# Redesigning a Minibinder Against the Ribosome Maturation Factor RimM

A single phenylalanine on a loop of the target is the most distinctive feature of this site: a large, greasy ring that one helix of the binder covers with four of its side chains. The target is RimM from Pseudomonadota, a protein that assists maturation of the small ribosomal subunit. The binder is a minibinder of 70 residues. Structures and outcomes alike are computed here, and none has been measured.

Target, RimM: MTSPHILMGVVASAHGVQGQVKIKIFATSPTSFMTHKKFSDKSGKQLFLFKNFSVFKENIIIGTLEEVTTRNQAENLKGTELYISRDQLPSIKDEEYYYEDLIGLEVRDNSGEQIGVVKAVYNFGSGDLIEIKLSDSRETVVLPFTREAIPTVSISDGYLIINQIVLNQFRTTKRDEKSL

Starting design: QRRRFTPEERRVLRRARRAVERLHRGDARPELAIEARRFPASPEEMRFLIALNEFIQEVRRELREEDERQ

This is the structural model for those sequences.
Amino acid sequence: MTSPHILMGVVASAHGVQGQVKIKIFATSPTSFMTHKKFSDKSGKQLFLFKNFSVFKENIIIGTLEEVTTRNQAENLKGTELYISRDQLPSIKDEEYYYEDLIGLEVRDNSGEQIGVVKAVYNFGSGDLIEIKLSDSRETVVLPFTREAIPTVSISDGYLIINQIVLNQFRTTKRDEKSL
Amino acid sequence: QRRRFTPEERRVLRRARRAVERLHRGDARPELAIEARRFPASPEEMRFLIALNEFIQEVRRELREEDERQ
């Protein structure tokens, strides 16, 4: 079962003398972070309401919290983690999955046998990549998130299915090169 | 035996190295509120993605070896 609240960023420091904060974001872009104004702690009980945001750097934004008007108040917020409710996420299409929902999924082969777990998800401009910790290896494998490589994803059932033929191509190519 | 990489492929490799290094040092957290999307890959793209996987594993081995030297 996935977490009902998703970590979006952390208050890194105070900004200026009027109570603004610098926020280190964990989103792909400042724009996606800045669409949300209501944040919370991990439990959802402590609320953090922002009036506005501005971009400071690629992964740092400046936010103005309601009722935070002094540098001392802002400094007391250093280290505060900012979550949103899953319900605040945009609707997602059939071919799209949040990283949060993929990380930790069981990885099964075509027979349904568990062979690993999803460790991480990346995109370096290459298309989305799924990193898998395989049960029989100390190293991970980083596979492209294509229909051919990963034909089935079931968030609700907690698993995805890998195409073993594609997996073998990623695991075997290095050995073939060494045997030359 | 090294495959020649295009400028775009070299940028991907550089980004991958930086990300792996930052995560290894604890300087970054995984990004969680981002959408992954299935994409089509041509045979040429697939060959690069296999090479990218090998590169990532090599960077990780390098980082482990550095840690062991102390």

The phenylalanine is the target's F124. In the starting design, V12, R15, A16 and A19 on the binder's helix 1 surround it. The binder's loop, roughly residues 29 to 39, runs along the target's segment from E95 to E100 and pairs with it backbone to backbone. Helix 2 of the binder lies against V142, P144 and F170 of the target, and its polar residues reach T140, E131 and E139. Each step below modifies the parent sequence, meaning the best design so far.

## 1. I56N

In simulations of the complex with the target, the I56N variant is predicted to bind far less favorably than the parent sequence, which stays in place. I56 sits on helix 2, where its side chain rests against the target's V142. With N56 the model no longer settles on a trustworthy placement of the binder, so no new contacts can be read. A likely reason is polarity: asparagine offers a polar amide where isoleucine offered a hydrophobic surface to a valine.

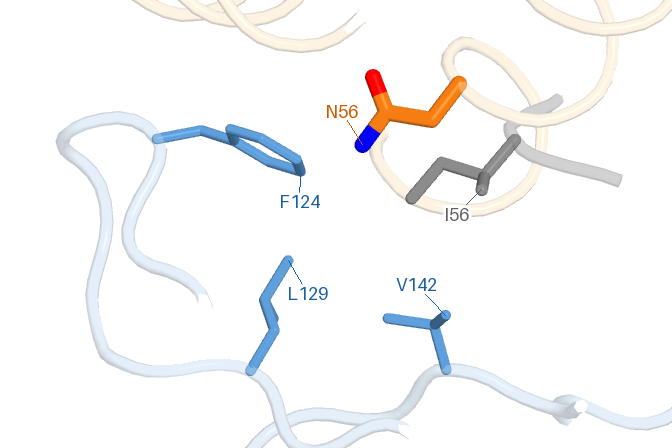
Close-up of I56N, with the old side chain in gray, the new one in orange and the target's F124, L129 and V142 in blue. Throughout, dashed lines are the polar contacts of just the one model drawn; some don't hold up in repeat predictions, and the text doesn't count them.

## 2. D27W, L32N and I34T

Following D27W, L32N and I34T together, this binder is predicted to bind the target far more weakly, and the parent sequence is retained. All three positions lie in the binder's loop. D27 makes only marginal contact with the target's K24. L32 pairs with E100 through the backbone and rests on it, while I34 pairs with Y99 and also touches A27 and T28. The variant's placement is too uncertain to show what replaces these contacts. Two of the replacements exchange hydrophobic side chains for polar ones, which may contribute, but the step cannot separate the three.

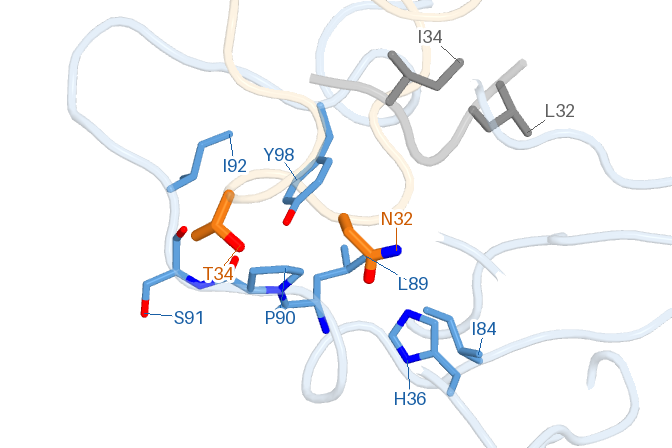
Close-up of I34T and L32N, with the variant laid onto the earlier design's pose and the target's H36, I84, L89, P90, S91, I92 and Y98 shown.

## 3. F39Y, N53F and E54S

For the variant with F39Y, N53F and E54S, the predicted strength of binding shrinks greatly, and the parent sequence is unchanged. F39, at the end of the loop, lies among the target's G127, D128, P144, F145 and T146 and pairs with F145 through the backbone. N53, on helix 2, hydrogen-bonds to the backbone of V142, and its neighbor E54 only grazes T173 and K174. The model finds no dependable pose for the variant. Phenylalanine at position 53 cannot make the side-chain hydrogen bond that asparagine makes, a possible cause, though the other two replacements may share the blame.

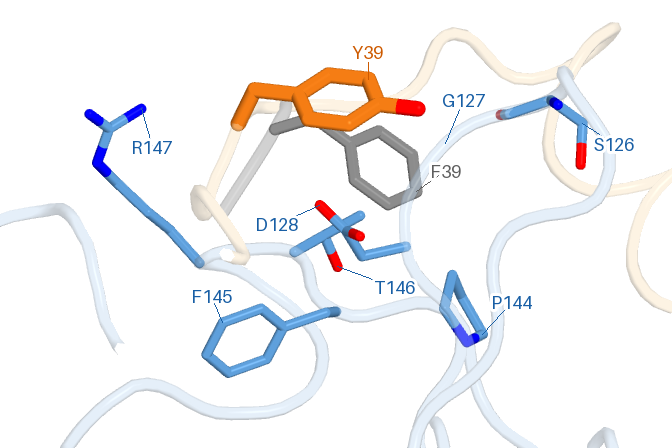
Close-up of F39Y, with the target's S126, G127, D128, P144, F145, T146 and R147 shown.

## 4. A33S

In terms of binding, A33S is predicted to be an improvement over the parent sequence, and S33 is carried forward. A33 sits in the loop against the target's M8. S33 makes only light contact with M8, S32, H36, L89 and Y98. Elsewhere the binder's E31 leaves F26, and the backbone pairing between L32 and E100 is lost. These contacts do not explain the gain. At most, the small hydroxyl may suit a neighborhood that includes polar S32 and H36.

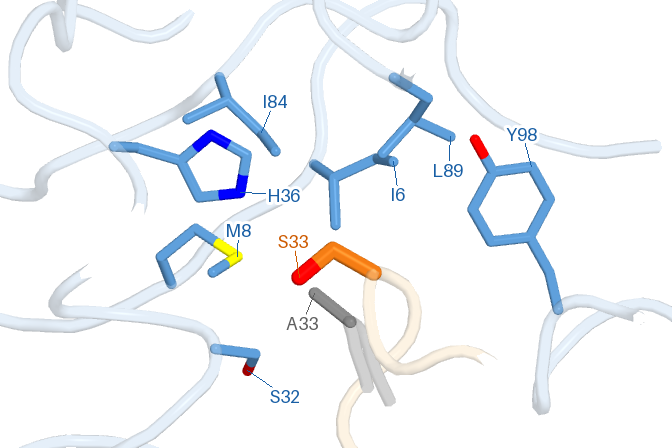
Close-up of A33S, with the target's I6, M8, S32, H36, I84, L89 and Y98 shown.

## 5. E35R, F39Q and L49N

When E35R, F39Q and L49N are modeled together, the complex with the target is predicted to be essentially unaffected, so the parent sequence stays. E35, in the loop, touches the target's Y98 but sits near E96, a like charge. R35 forms a salt bridge with E96 and also reaches I92. Q39 keeps the backbone pairing with F145 but loses the side-chain contacts of F39. On helix 2, N49 still meets P144 and adds F170. The favorable charge pairing at position 35 may offset losses at position 39, but the combined result cannot confirm it.

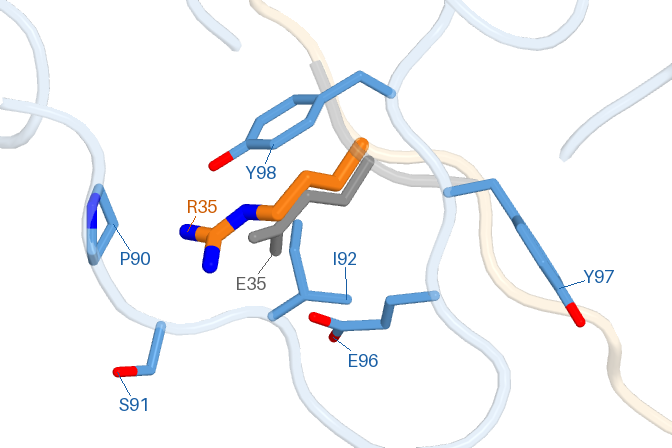
Close-up of E35R, with the target's P90, S91, I92, E96, Y97 and Y98 shown.

## 6. A36M

In simulations of the complex with the target, the A36M variant is predicted to bind less favorably than the parent sequence, and A36 is kept. This loop residue pairs with the target's Y97 through the backbone, and its small side chain touches Y99, D128 and F145. M36 preserves the pairing and gains contact with Y97, L102 and V121, yet the prediction worsens. The binder's R38 meanwhile loses a hydrogen bond to the backbone of P151. Size is the plausible problem: a long side chain may crowd a place that alanine fits easily.

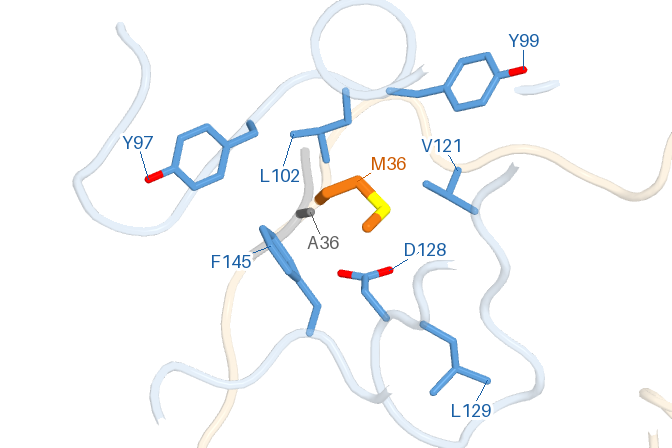
Close-up of A36M, with the target's Y97, Y99, L102, V121, D128, L129 and F145 shown.

## 7. L23E, S33D and I34Q

Following L23E, S33D and I34Q together, this binder is predicted to bind the target more strongly, and all three replacements are carried forward. On helix 1, L23 rests on the target's Y122; E23 hydrogen-bonds to it instead, despite lying near E131, a like charge. In the loop, S33 makes only light contacts, whereas D33 hydrogen-bonds to the side chains of T28 and S32 and to the backbone of T28. Q34 keeps the backbone pairing with Y99 and adds a backbone hydrogen bond to T28. L32 regains its pairing with E100, while R38 loses its own with E95. The added polar contacts plausibly help, but the gain belongs to the set.

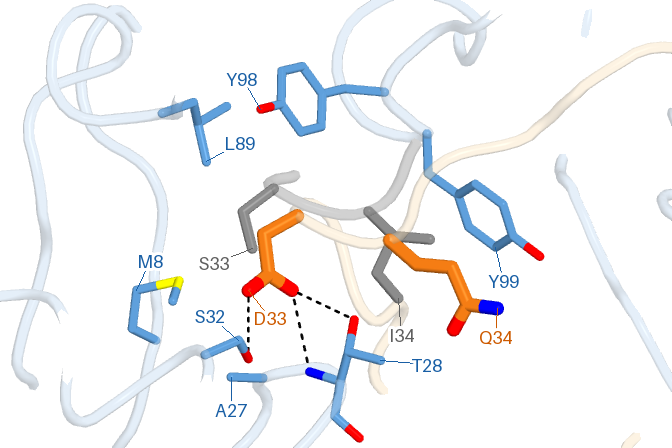
Close-up of I34Q and S33D, with the target's M8, A27, T28, S32, L89, Y98 and Y99 shown.

## 8. R38W

For the R38W variant, the predicted strength of binding shrinks, and R38 remains in the parent sequence. At this point R38, in the loop, forms a salt bridge with the target's E95, hydrogen-bonds to the backbone of I150 and P151, and lies against F145, T146 and R147. W38 retains those three neighbors and the bond to I150, and adds Y97 and V153. It gives up the salt bridge and the bond to P151. Given how many contacts survive, the bulk of tryptophan may be what fits poorly.

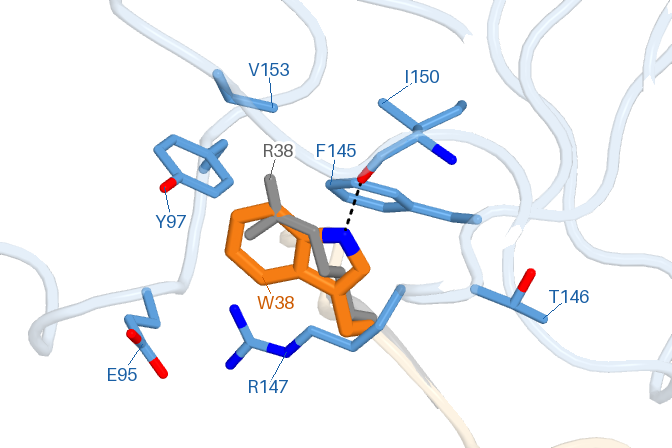
Close-up of R38W, with the target's E95, Y97, F145, T146, R147, I150 and V153 shown.

## 9. L32F, D33Q and R61M

In terms of binding, the combination of L32F, D33Q and R61M is predicted to be a step backward from the parent sequence, which is retained. L32 touches the target's I6 and E100 and pairs with E100 through the backbone; F32 holds no stable contact. D33 gives up its bonds to T28 and S32, and Q33 instead hydrogen-bonds to E100. On helix 2, R61 forms a salt bridge with E139 that the uncharged M61 cannot make. Each loss could matter, and the step does not rank them.

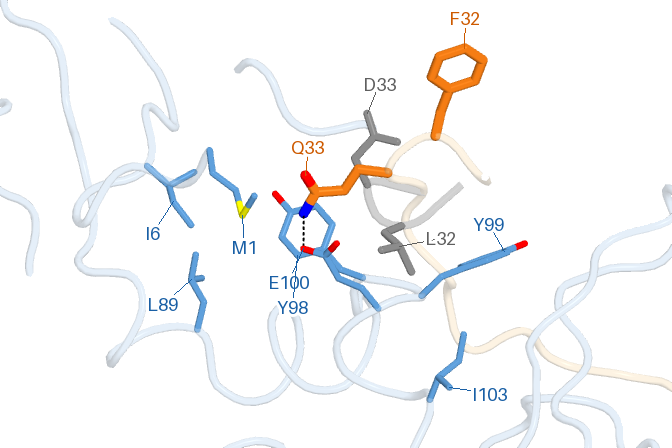
Close-up of D33Q and L32F, with the target's M1, I6, L89, Y98, Y99, E100 and I103 shown.

## 10. D33V

When D33V is modeled alone, the complex with the target is predicted to be destabilized, so D33 stays. The aspartate touches the target's A27 and hydrogen-bonds to T28 and S32. V33 only brushes Y98. Nearby, L32 loses both its backbone pairing and its contact with E100, although R38 regains its pairing with E95. Valine has no polar group in its side chain to replace the lost hydrogen bonds, which probably accounts for much of the decline.

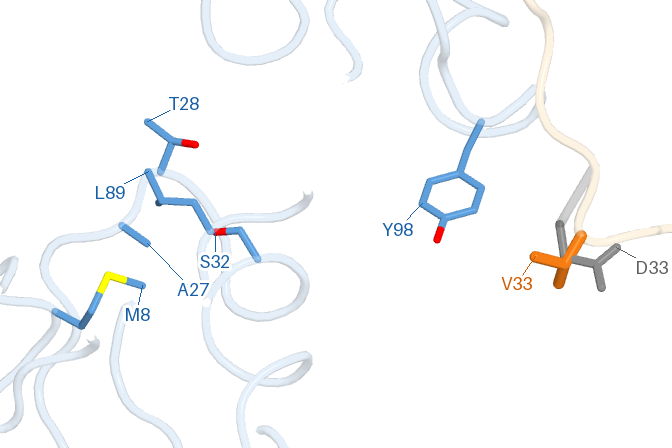
Close-up of D33V, with the target's M8, A27, T28, S32, L89 and Y98 shown.

## 11. R64Y

In simulations of the complex with the target, the R64Y variant is predicted to bind about as favorably as the parent sequence, which is left unchanged. R64 lies toward the end of helix 2. In the starting design it forms a salt bridge with the target's E139, but in the current parent sequence it has no stable partner. Y64 finds none either. A position without lasting contact plausibly tolerates a large change in side chain.

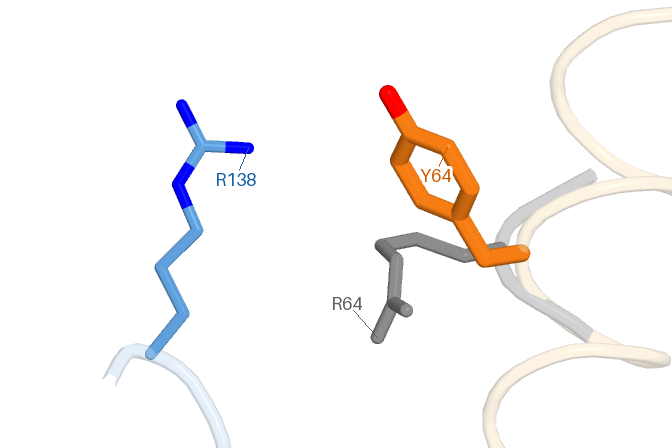
Close-up of R64Y, with the target's R138 shown.

## 12. R37I, M46I and N53V

Following R37I, M46I and N53V together, this binder is predicted to bind the target far more weakly, and the parent sequence is kept. R37, in the loop, forms a salt bridge with the target's E96. I37 instead takes up contacts with Y97, Y99, D128 and F145, the residues that A36 meets in the parent sequence. On helix 2, M46 leaves P144 and F170 for T146 as isoleucine, and V53 loses the hydrogen bonds that N53 makes to the backbone of V142 and F170. The whole pose shifts, and the loop's pairings with Y99 and E100 disappear. Loss of the charged and polar partners may drive this, but no single replacement can be held responsible.

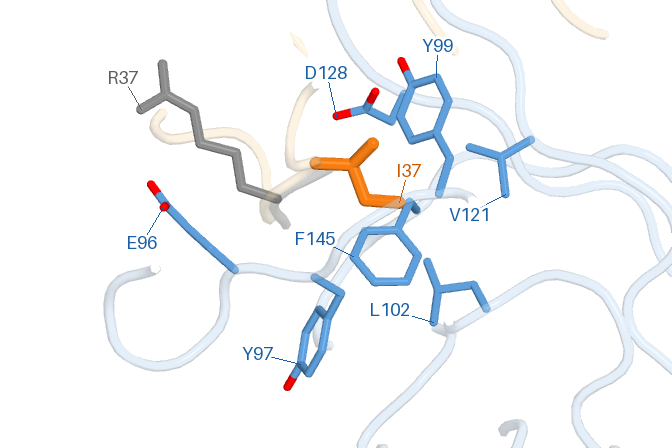
Close-up of R37I, with the target's E96, Y97, Y99, L102, V121, D128 and F145 shown.

## 13. A16M

For the A16M variant, the predicted strength of binding shrinks, and A16 is retained. A16 sits on helix 1 against the target's F124. M16 still touches F124 and adds Y122, but A19 loses F124 and V12 loses S126. E23 exchanges its hydrogen bond with Y122 for a salt bridge with K119. The larger side chain probably disturbs its neighbors' fit around the phenylalanine.

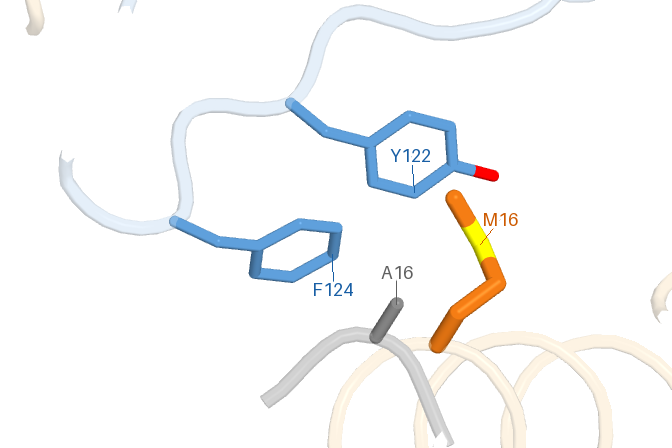
Close-up of A16M, with the target's Y122 and F124 shown.

## 14. R38I

In terms of binding, R38I is predicted to be neither a clear gain nor a clear loss relative to the parent sequence, so R38 stays. I38 gives up the salt bridge with the target's E95 and the hydrogen bonds to the backbone of I150 and P151. It keeps F145, T146 and R147. Hydrophobic contact may compensate for the lost polar partners, and isoleucine is much smaller than the tryptophan of step 8.

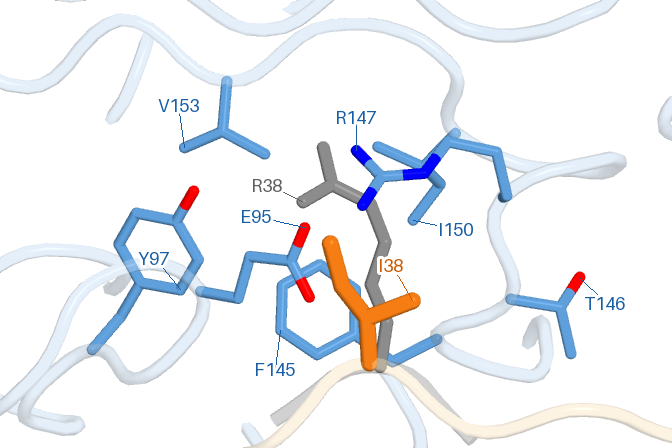
Close-up of R38I, with the target's E95, Y97, F145, T146, R147, I150 and V153 shown.

## 15. R29Q

When R29Q is modeled, the complex with the target is predicted to be essentially unaffected, and the parent sequence does not change. R29 stands at the start of the binding loop, against the target's F26. Q29 keeps that contact. The salt bridge to E81 seen in the starting design is already absent from the parent sequence, so the loss of positive charge plausibly costs little.

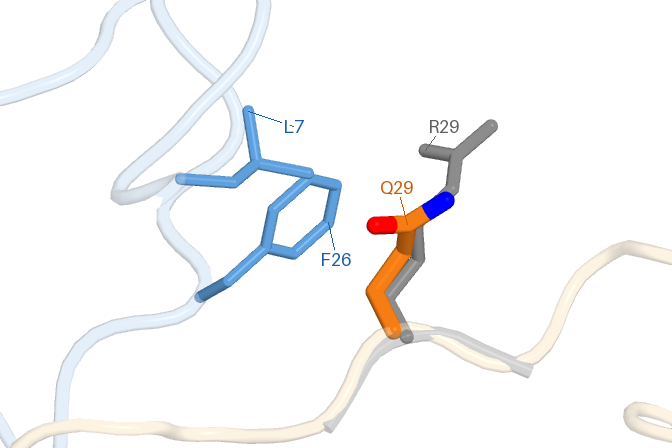
Close-up of R29Q, with the target's L7 and F26 shown.

## 16. E31P, D33V and F39Q

In simulations of the complex with the target, the variant with E31P, D33V and F39Q is predicted to bind less favorably than the parent sequence, which is retained. E31 touches the target's A27 and T28, and P31 holds neither. V33 again lacks the hydrogen bonds of D33, and L32 again loses its pairing with E100. Q39 keeps only the backbone pairing with F145. The loss at position 33 agrees with step 10, where D33V is tested alone; the shares of the other two remain unknown.

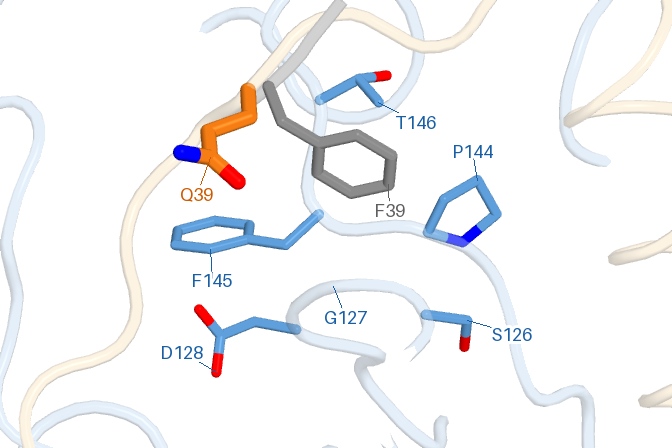
Close-up of F39Q, with the target's S126, G127, D128, P144, F145 and T146 shown.

## 17. E31F

Following E31F, this binder is predicted to bind the target more weakly, and E31 is kept. F31 touches the target's F26 and A27 but gives up T28. One aromatic ring meeting another might be expected to help, yet the prediction declines. The contacts offer no firm explanation; the larger hydrophobic side chain may simply suit this spot less well than a charged one.

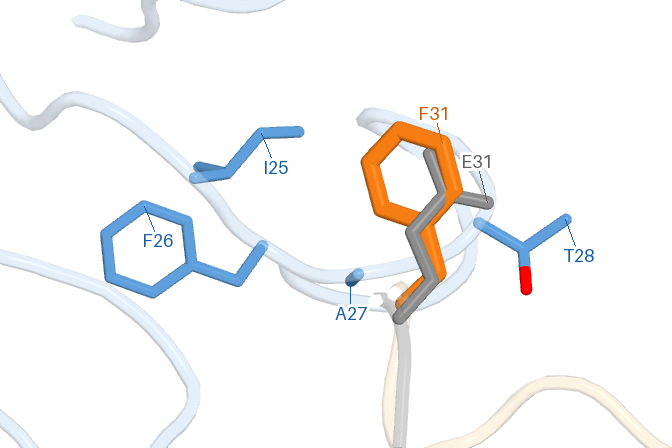
Close-up of E31F, with the target's I25, F26, A27 and T28 shown.

## 18. D33E, A41L and I56F

For the variant with D33E, A41L and I56F, the predicted strength of binding shrinks greatly, and the parent sequence stands. E33 keeps the negative charge of D33 but only skims T28 and its surroundings, without the hydrogen bonds. L41, at the edge of the loop, gains the target's P144. F56 gains Y122, F124 and E131 while keeping V142. Even so, L32 loses its pairing with E100 and V12 loses S126. The longer acid and the bulkier ring may both fit poorly, but the step cannot divide the loss.

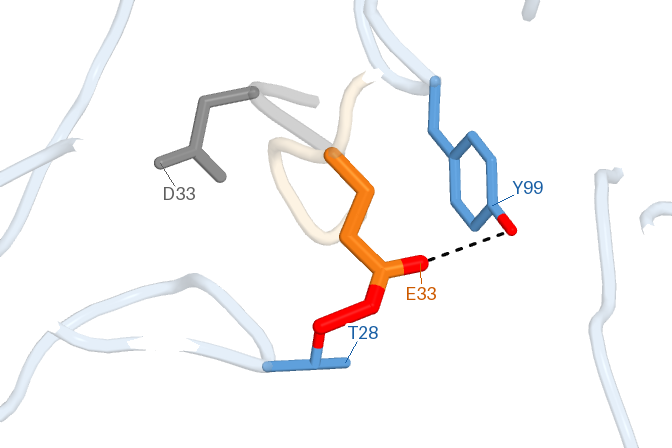
Close-up of D33E, with the old binder laid onto the new pose and the target's T28 and Y99 shown.

## The final design

The overall best is the sequence reached in step 7. It differs from the starting design by L23E, A33D and I34Q, and is predicted to bind far more strongly.

Final design: QRRRFTPEERRVLRRARRAVEREHRGDARPELDQEARRFPASPEEMRFLIALNEFIQEVRRELREEDERQ

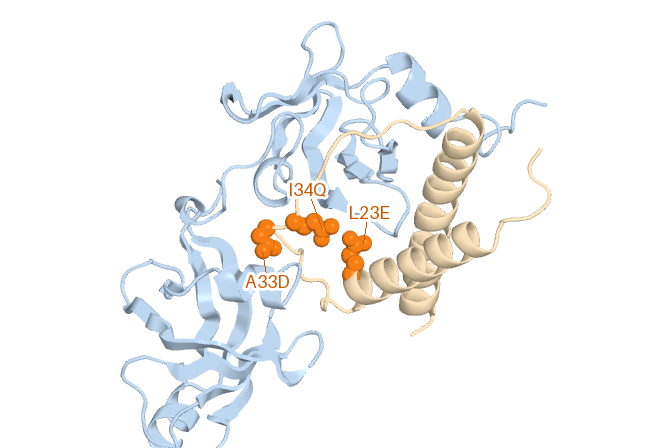
The whole final complex, with the target in pale blue, the binder in pale orange and the side chains that differ from the start as orange spheres.

## What this target wants from a binder

The predictions favor a binder whose loop pairs with the target's segment from E95 to E100 while two helices cover F124 on one side and V142, P144 and F170 on the other.

Position 33 is the clearest lesson. Serine is predicted to improve on alanine, and aspartate, which hydrogen-bonds to T28 and S32, is better than valine when tested alone. Glutamine and glutamate also fare worse there, but only in combinations. Glutamate at 23 and glutamine at 34 belong to the successful set, though neither is tested alone.

Small side chains are favored at 16 and 36, where methionine gains contacts yet weakens predicted binding. Position 56 favors a hydrophobic residue over asparagine; phenylalanine there appears only in a failing combination, so a limit on size is merely suspected. Glutamate is preferred to phenylalanine at 31. Position 38 accepts arginine or isoleucine but not tryptophan, so its salt bridge with E95 seems dispensable.

Asparagine at 53, and the arginines at 37 and 61, have well-matched polar or charged partners. Keeping them is prudent, although their replacements are tested only alongside others. Position 39 is unresolved, since glutamine appears in both a neutral and a losing combination. Positions 29 and 64 look free to vary, at least to the residues tried.

What the predictions advise against is adding bulk merely to gain contacts, or giving up the polar partners at position 33.